User: Here are a target, a glycolipid-binding domain-containing protein from Chloroflexota, and a 69-residue minibinder. How does the starting design sit?

Target: MNRKGIYQAIDPNGNIIADERWQVITLTDGAIQIDNETVRVAPFDEPRSDSVTLTLEPDMRLRELSIHGLFGKRESRVCISADRTKASACWRHVGEVNEKWLPWREDIELDYFSPLFNMATVWRSQLQPGQSRAFDCLLIDAVSFKPEMMQQVYTNLGQERHSTRFGDELLWHYTMDFGGQTEHFTNFWCDDDGVLLDFVSSGGYRFVLTAKDVKFLE

Starting design: DNLFLLYYYWGNMTEEEKEEAKRLLKELYRAIDEGDENGYSDEAKDEIEDLENQLEEIIQRVIERLRAQ

Folding the sequences together gives this model.
Amino acid sequence: MNRKGIYQAIDPNGNIIADERWQVITLTDGAIQIDNETVRVAPFDEPRSDSVTLTLEPDMRLRELSIHGLFGKRESRVCISADRTKASACWRHVGEVNEKWLPWREDIELDYFSPLFNMATVWRSQLQPGQSRAFDCLLIDAVSFKPEMMQQVYTNLGQERHSTRFGDELLWHYTMDFGGQTEHFTNFWCDDDGVLLDFVSSGGYRFVLTAKDVKFLE
Amino acid sequence: DNLFLLYYYWGNMTEEEKEEAKRLLKELYRAIDEGDENGYSDEAKDEIEDLENQLEEIIQRVIERLRAQ
């Protein structure tokens, strides 16, 4: 799959608080590489930029995740590399470089502050309409970049018409929650290729696809 | 202790909780910047941990409130 797009993150009051340029490309060895570059201005009063490179093997298992963040003058990085049974994680926190081996399974998912991770879980999970599945998800902390395992539950609610920036489209509707079983689920909608067009958290935080198949000059 | 959830639950916070989280984040970033520049004493590490814990307490309060609905 080769796709490109722009997401905007929108706070519950309707303010645009991030702009994320992303692409998905197929590498020469058949691996899938998902790249982004996000500039954020709110809600936390510290402007930042970060970039993600997520590489999946041709069979969709994790090869490598790299996140690079620039928060004012502070630079932060995390890198995770995996095979079928082990993952190596390296990140910096409190002046110390942390290196850790994590037990790994091919069904462990990743998450960070980007809808690209929810999109990747949709691709990898192959959830059918009506199915729910709990995943162990390695969440990357938004400040320290520390990886932390948490459970997320995804549910495929089937197709429905949904209003997007591109008109009314027939999209696959998913929910996600952290296993707490509340009425406060995240909702997101994907096209037939699994590309996420709209995402609304329980609190009204939103990612919206604002452009697709755009020409990126660099 | 995962501040990712701060972003996820931001819209579920009261205005008082949002203002407190903003203040704590500014102090956390300042403490980290000072540590990166001047070194990390035991006191500096303790301050960062305390700020992280206070942010986590806000997150847990929001989650508890949502579960009660």
């Amino acid at each position: 799959m080769n796709r490109k797009g722009i997401y905007q993150a929108i706070d519950p009051n309707g303010n645009i608080i991030a702009d994320e340029r992303w692409q998905v490309i197929t590498l020469t060895d058949g691996a899938i590489q998902i790249d982004n570059e996000t500039v954020r201005v709110a809600p936390f009063d510290e402007p930042r930029s970060d970039s993600v490179t997520l590489t999946l093997e041709p069979d969709m298992r994790l090869r490598e995740l790299s996140i690079h963040g620039l928060f004012g003058k502070r630079e932060s990085r995390v890198c995770i590399s995996a095979d079928r049974t082990k993952a190596s994680a390296c990140w910096r926190h409190v002046g110390e470089v942390n290196e850790k081996w994590l037990p790994w399974r091919e069904d462990i998912e990743l998450d960070y502050f980007s809808p690209l991770f929810n999109m990747a879980t949709v691709w990898r999970s192959q959830l059918q309409p009506g199915q729910s599945r709990a995943f162990d998800c390695l969440l990357i902390d938004a400040v320290s970049f520390k990886p932390e395992m948490m459970q997320q539950v995804y549910t495929n609610l089937g197709q429905e018409r949904h209003s997007t920036r591109f008109g009314d489209e027939l999209l696959w509707h998913y929910t996600m929650d952290f296993g707490g079983q509340t009425e406060h689920f995240t909702n997101f909608w994907c096209d037939d290729d699994g590309v996420l067009l709209d995402f609304v958290s329980s609190g009204g935080y939103r990612f919206v696809l604002t452009a697709k198949d755009v020409k990126f000059l660099e | 202790d995962n501040l990712f959830l701060l972003y996820y639950y931001w819209g579920n916070m009261t205005e008082e909780e949002k203002e407190e989280a903003k203040r704590l984040l500014k102090e956390l970033y300042r403490a980290i910047d000072e540590g990166d520049e001047n070194g990390y004493s035991d006191e500096a590490k303790d301050e960062i941990e305390d700020l992280e814990n206070q942010l986590e307490e806000i997150i847990q309060r929001v989650i508890e409130r949502l579960r009660a609905q």

Expert: Every structure and outcome here is a computed view of the interface, with nothing measured in a lab. The binder's first helix lays Phe4, Leu5, Tyr7 and Tyr8 across a hydrophobic target surface that includes Phe113, Leu139 and Phe178. Its second helix reaches target Phe44 and Arg74, and its third meets target His93, Val94 and Glu96.

User: What happens when the binder changes Leu5 to Tyr and Gln69 to Asp?

Expert: Leu5 rests against target Met150 and Phe178, and Gln69 hydrogen-bonds to target His184. Predicted binding is reduced. Tyr5 adds contact with target Leu139, but Asp69 has no lasting partner, and binder Asp1 and Tyr8 lose hydrogen bonds. The larger ring may nudge the first helix out of place.

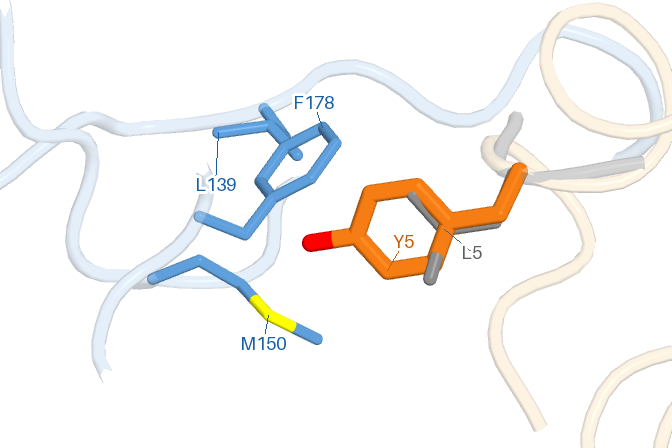
Leu5 to Tyr beside target Leu139, Met150 and Phe178, with the old side chain gray, the new one orange and target residues blue. In every panel, a dashed line is a polar contact in that particular model; the text follows the consensus of the predictions, so the two can differ.

User: What about Lys22 to His with Asp36 to Glu?

Expert: Both are peripheral, Lys22 grazing target Pro43 and Asp45, and Asp36 brushing the target around Arg74. Predicted binding is sharply reduced. The binder docks differently, with His22 against target Arg21 and Glu36 near the like-charged target Glu75. Such light original contacts do not explain the move.

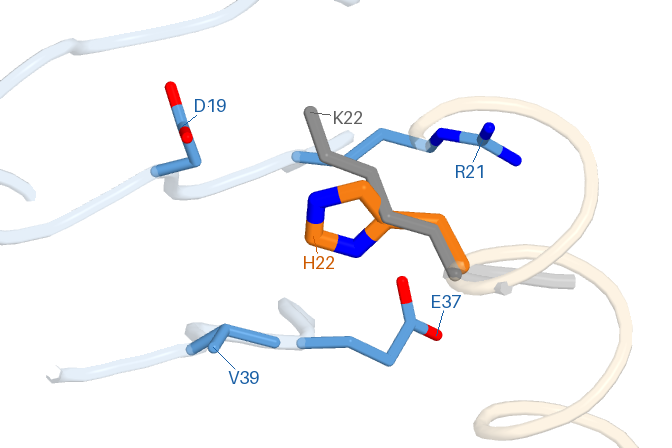
Lys22 to His, with the designs overlaid, near target Asp19, Arg21, Glu37 and Val39.

User: And Lys45 to Pro with Leu66 to Met?

Expert: Lys45 forms a salt bridge with target Glu96, while Leu66 leans on target His184. This pair reduces predicted binding. Met66 keeps its contact, but Pro45 only skims target Val94, and binder Asp33 also loses its bridge to target Arg74. The missing charge pairs are a plausible cause, and proline may strain the helix.

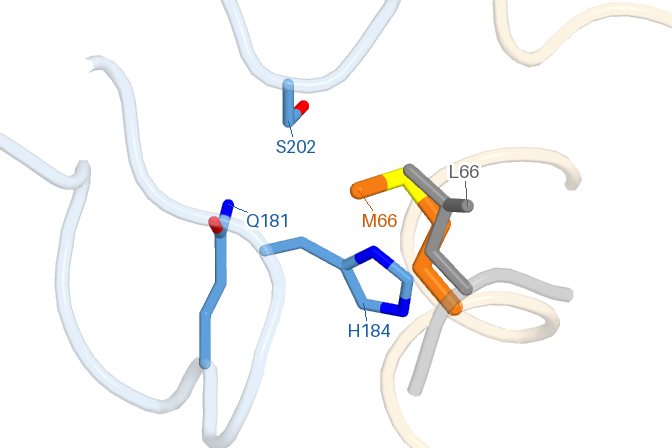
Leu66 to Met near target Gln181, His184 and Ser202.

User: How does Leu6 to Phe with Asp33 to His fare?

Expert: Leu6 touches target Phe44, and Asp33 pairs with target Arg74. The variant shows a large reduction in predicted binding, and its placement is uncertain. Histidine gives up the negative charge that suits arginine, and phenylalanine may crowd its site; either could be responsible.

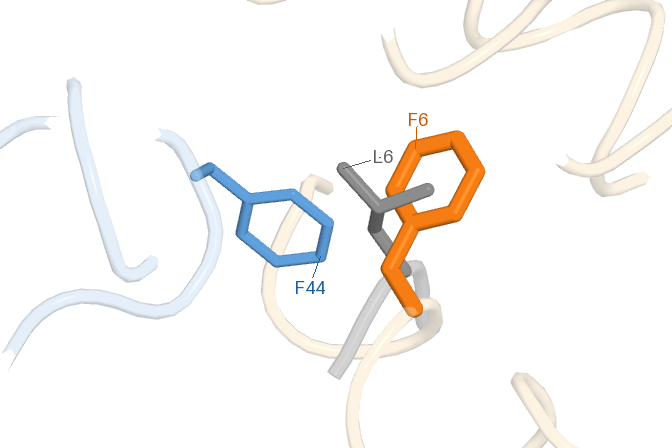
Leu6 to Phe beside target Phe44.

User: What do Trp10 to Phe and Leu25 to Met do?

Expert: Trp10 covers target Pro43 and Phe44, and Leu25 also meets that Phe44. Predicted binding is improved, so this becomes the working design. Phe10 keeps both contacts, Met25 reaches target Val143 as well as Phe44, and binder Phe4 gains target Phe178. A smaller ring and a flexible neighbor may fit this greasy patch more closely, though their effects cannot be separated.

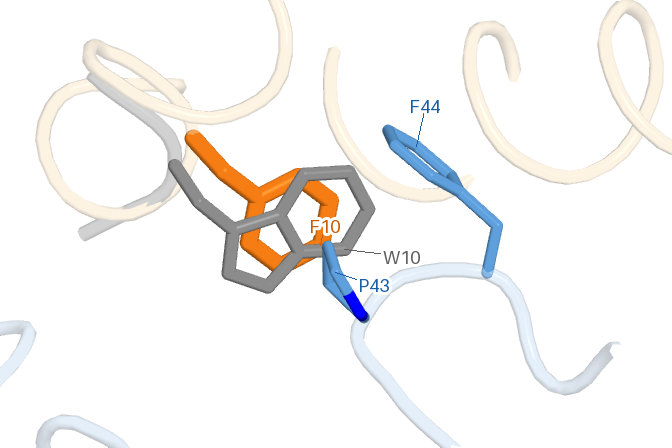
Trp10 to Phe beside target Pro43 and Phe44.

User: What about Tyr29 to Lys with Glu52 to Asp?

Expert: Tyr29 lies against target Glu46 and Arg74, and Glu52 hydrogen-bonds to target His93. Predicted binding is greatly reduced, with no reliable docking. Lysine replaces a broad ring with a positive charge beside arginine, and the shorter aspartate may fall short of the histidine.

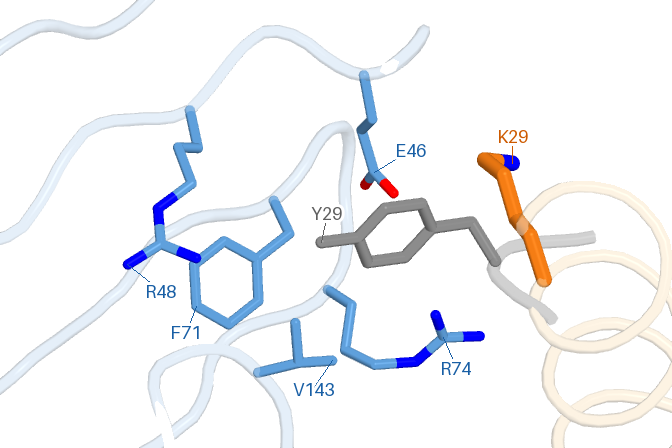
Tyr29 to Lys among target Glu46, Arg48, Phe71, Arg74 and Val143.

User: And Asp1 to Ser with Ile63 to Met?

Expert: In the working design, Asp1 just brushes target Asp141 and Glu148, while Ile63 contacts target Gln181. The result is improved predicted binding, and both mutations carry forward. The new residues make only faint contacts, but binder Asn2, Leu3 and Phe4 gain packing with target Leu139, Asp141 and Phe113, respectively, while a few contacts elsewhere go. Removing a negative charge near two target acids may let the first helix settle.

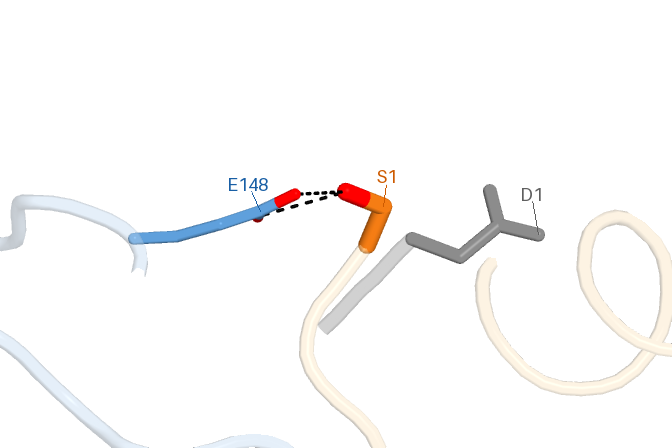
Asp1 to Ser near target Glu148.

User: What follows from Leu6 to Ala and Tyr40 to Trp?

Expert: Leu6 sits against target Phe44, and Tyr40 against target Val94 and Gly95. Together they reduce predicted binding. Both replacements keep those partners, but binder Asn2 loses target Leu139 and binder Tyr7 loses target Arg40, despite new polar contacts elsewhere. Alanine may fill too little space to brace the first helix.

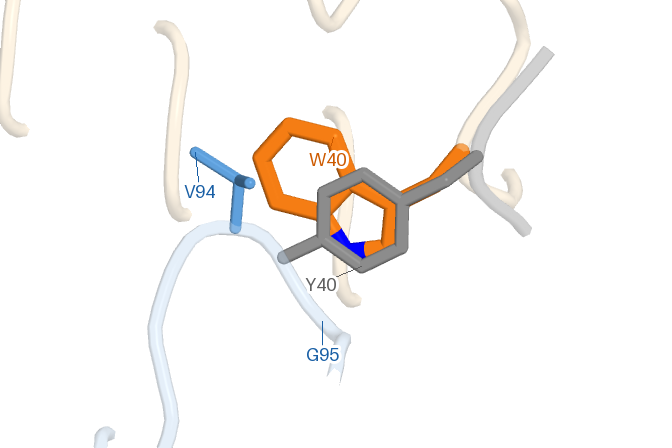
Tyr40 to Trp beside target Val94 and Gly95.

User: What about Phe4 to Tyr, Leu5 to Glu and Lys45 to Glu?

Expert: Phe4 nestles among target Tyr112, Phe113 and Leu139, Leu5 among target Leu139, Met150 and Phe178, and Lys45 pairs with target Glu96. Predicted binding is heavily reduced, and no dependable arrangement emerges. Glu5 would bury a charge in a hydrophobic patch, while Glu45 would turn attraction into repulsion.

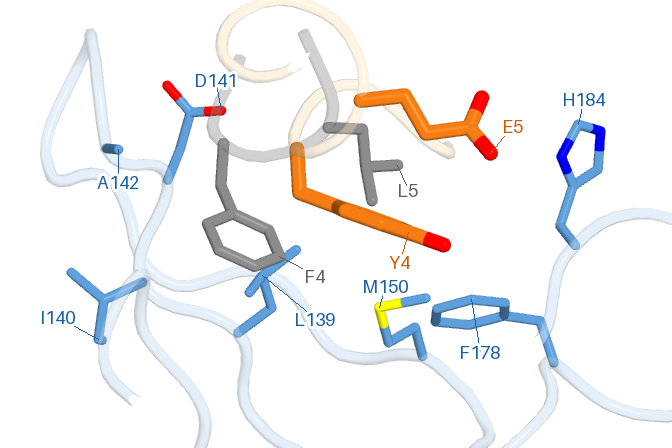
Phe4 to Tyr and Leu5 to Glu near target Leu139, Ala142, Met150 and Phe178.

User: How about Gly11 to Arg with Asp33 to Ser?

Expert: Gly11 lightly meets target Pro12 and Gly203; Asp33 contacts target Lys73 and bridges to target Arg74. There is a steep reduction in predicted binding, leaving the binder's position unclear. Arginine may not fit where glycine does. This is also another variant that removes the acid at position 33 and fares badly, though again alongside a second mutation.

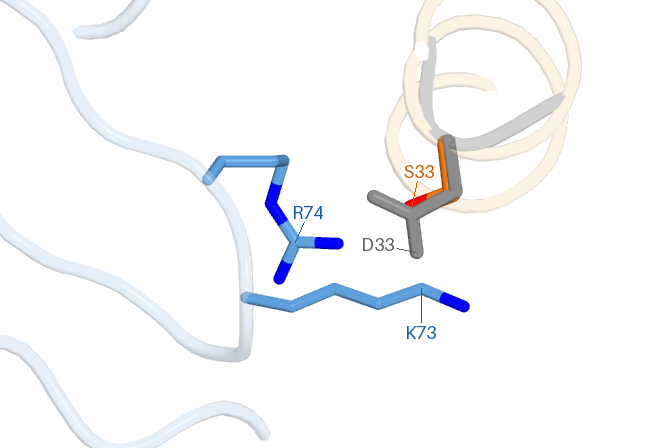
Asp33 to Ser, with the designs overlaid, beside target Lys73 and Arg74.

User: And Ala21 to Leu with Ile48 to Val?

Expert: Ala21 grazes target Phe44, and Ile48 presses against target Val94. These mutations strongly reduce predicted binding, and the complex cannot be modelled with confidence. Leucine could crowd a tight space, while valine offers less hydrophobic surface.

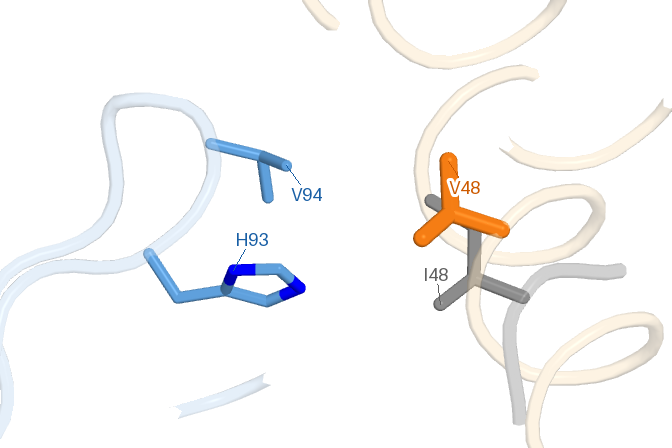
Ile48 to Val near target His93 and Val94.

User: What happens with Lys45 to Leu and Gln69 to Glu?

Expert: Lys45 holds its salt bridge to target Glu96, and Gln69 touches and hydrogen-bonds to target His184. Predicted binding comes out reduced. Glu69 preserves both interactions, whereas Leu45 trades the bridge for contact with target Val94, and binder Met25 loses target Val143. As with proline and glutamate at position 45, losing the positive charge is a likely cost.

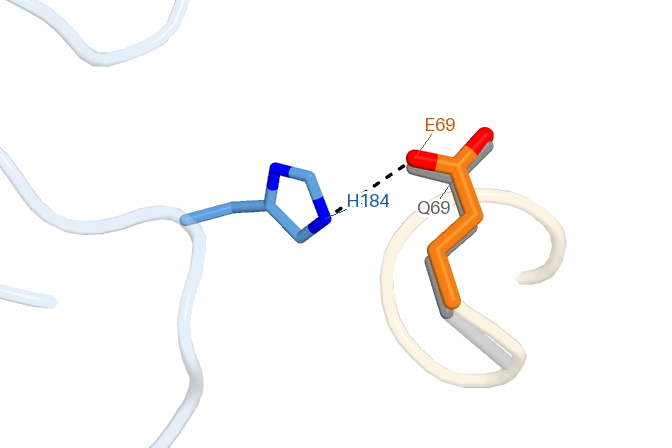
Gln69 to Glu beside target His184.

User: What about Leu6 to Lys with Tyr40 to His?

Expert: Leu6 contacts target Phe44, and Tyr40 covers target Val94 and Gly95. Predicted binding is reduced by a wide margin, with no trustworthy placement. Both mutations make hydrophobic contacts more polar. Variants with phenylalanine, alanine or lysine at position 6 all lose ground, suggesting that both leucine's size and its greasiness matter.

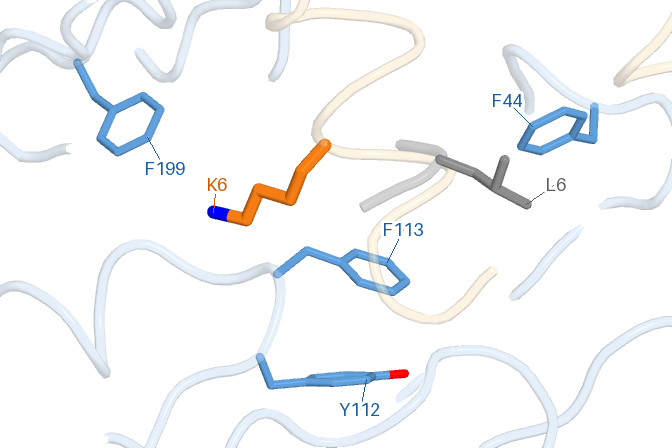
Leu6 to Lys, with the designs overlaid, near target Phe44, Tyr112, Phe113 and Phe199.

User: And Ile32 to Leu, Tyr40 to Trp and Glu49 to Tyr?

Expert: Ile32 rests on target Arg74, Tyr40 on target Val94 and Gly95, and Glu49 has no regular partner. The trio improves predicted binding and joins the working design. Leu32 adds a backbone hydrogen bond to target Arg74, Trp40 keeps its partners, and Tyr49 skims target Val94. Binder Tyr7 and Tyr8 now hydrogen-bond to target Glu46 and Asp111, although Tyr8's bond to target Thr186 and some other contacts disappear. No single mutation can take the credit, but Trp40's presence here points to Ala6 as the earlier liability.

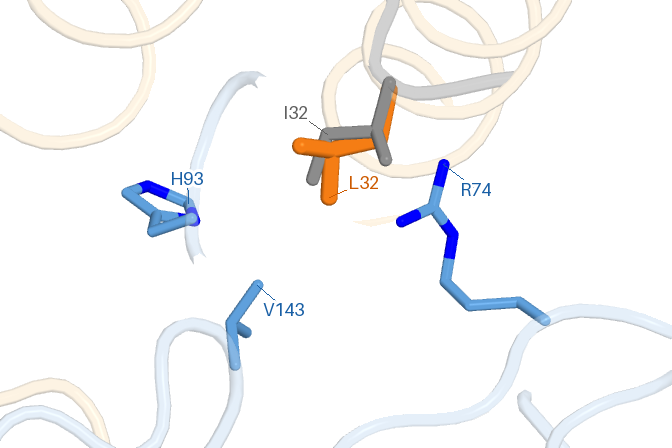
Ile32 to Leu near target Arg74, His93 and Val143.

User: What do Phe4 to Tyr and Asn12 to Asp do?

Expert: Phe4 sits among target Asp111, Tyr112, Phe113 and Leu139, and Asn12 hydrogen-bonds to target Ser202. Predicted binding is essentially unchanged, so the working design stays. Tyr4 hydrogen-bonds to target Asp111 while binder Tyr8 switches from that residue to target Thr186. Asp12 keeps target Ser202 and adds a bond to the backbone of target Gly203. Gains and losses seem to cancel. Since Tyr4 is tolerated here, the two glutamates probably explain the earlier variant that contains it.

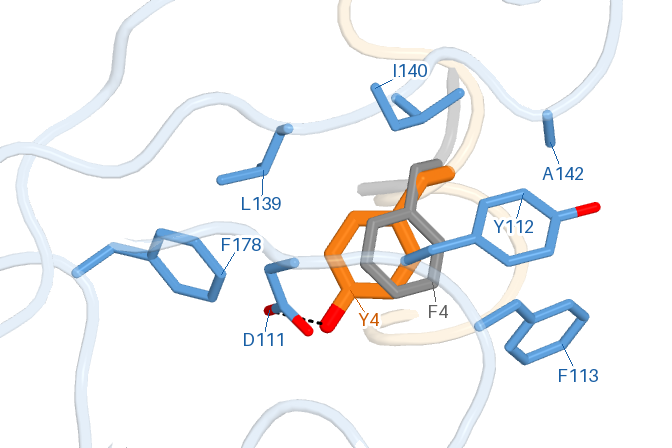
Phe4 to Tyr among target Asp111, Tyr112, Phe113 and Leu139.

User: How about Asn12 to Asp with Tyr29 to Phe?

Expert: Asn12 bonds to target Ser202, and Tyr29 lies against target Glu46, Phe71 and Arg74. Here predicted binding is reduced. The binder adopts a different orientation, with Asp12 bridging to target Lys73 and Phe29 on another patch around target Ile16, Ile17 and Val39. Asp12 is tolerated in the previous variant, so suspicion falls on Phe29. Tyrosine's hydroxyl may suit the charged surroundings of the original site.

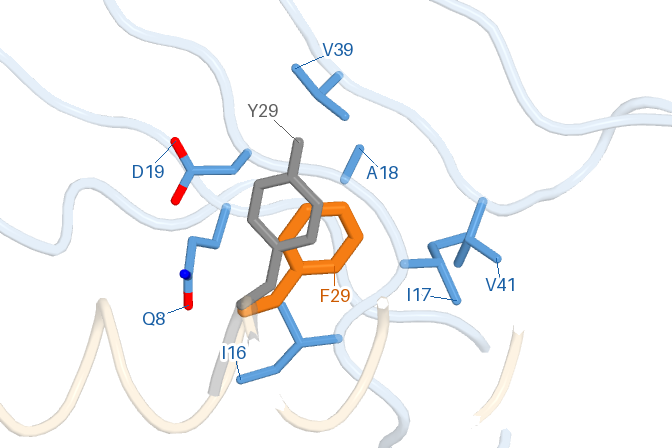
Tyr29 to Phe, with the designs overlaid, near target Gln8, Ile16, Ile17, Val39 and Val41.

User: Which design is best overall, and what does this target want?

Expert: The best combines Asp1 to Ser, Trp10 to Phe, Leu25 to Met, Ile32 to Leu, Tyr40 to Trp, Glu49 to Tyr and Ile63 to Met. Its predicted binding is greatly improved over the start, and its interface is modelled with confidence.

Final design: SNLFLLYYYFGNMTEEEKEEAKRLMKELYRALDEGDENGWSDEAKDEIYDLENQLEEIIQRVMERLRAQ

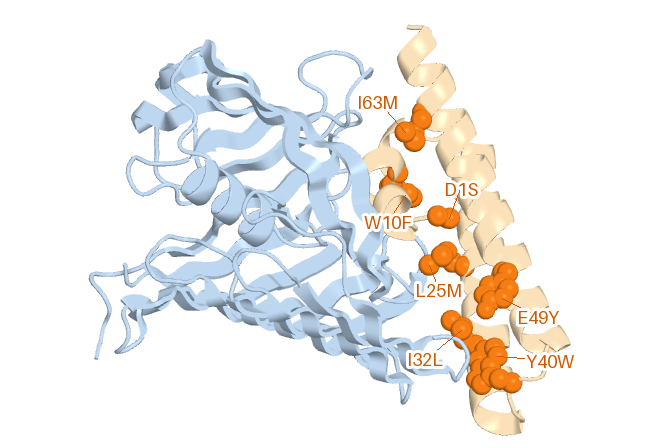
The final complex, with the target pale blue, the binder pale orange and side chains that differ from the start as orange spheres.

The predictions favor a hydrophobic first helix: an aromatic ring at binder position 4 and leucine at 5 for the patch around target Phe113, Leu139 and Phe178, with Tyr7 and Tyr8 adding both packing and hydrogen bonds. Target Phe44 is best served by binder Leu6, Phe10, a small Ala21 and Met25.

Around that core, they favor binder Tyr29, Leu32 and an acidic Asp33 against target Arg74, a large ring at 40 and Ile48 against target Val94, and Lys45 and Glu52 facing target Glu96 and His93. A neutral first residue appears to suit the nearby target acids.

Since mutations come in groups, each preference is an inference. The predictions argue against charges at binder positions 5 and 6, bulk at 11 and 21, replacing Tyr29, and giving up the salt bridges at 33 and 45.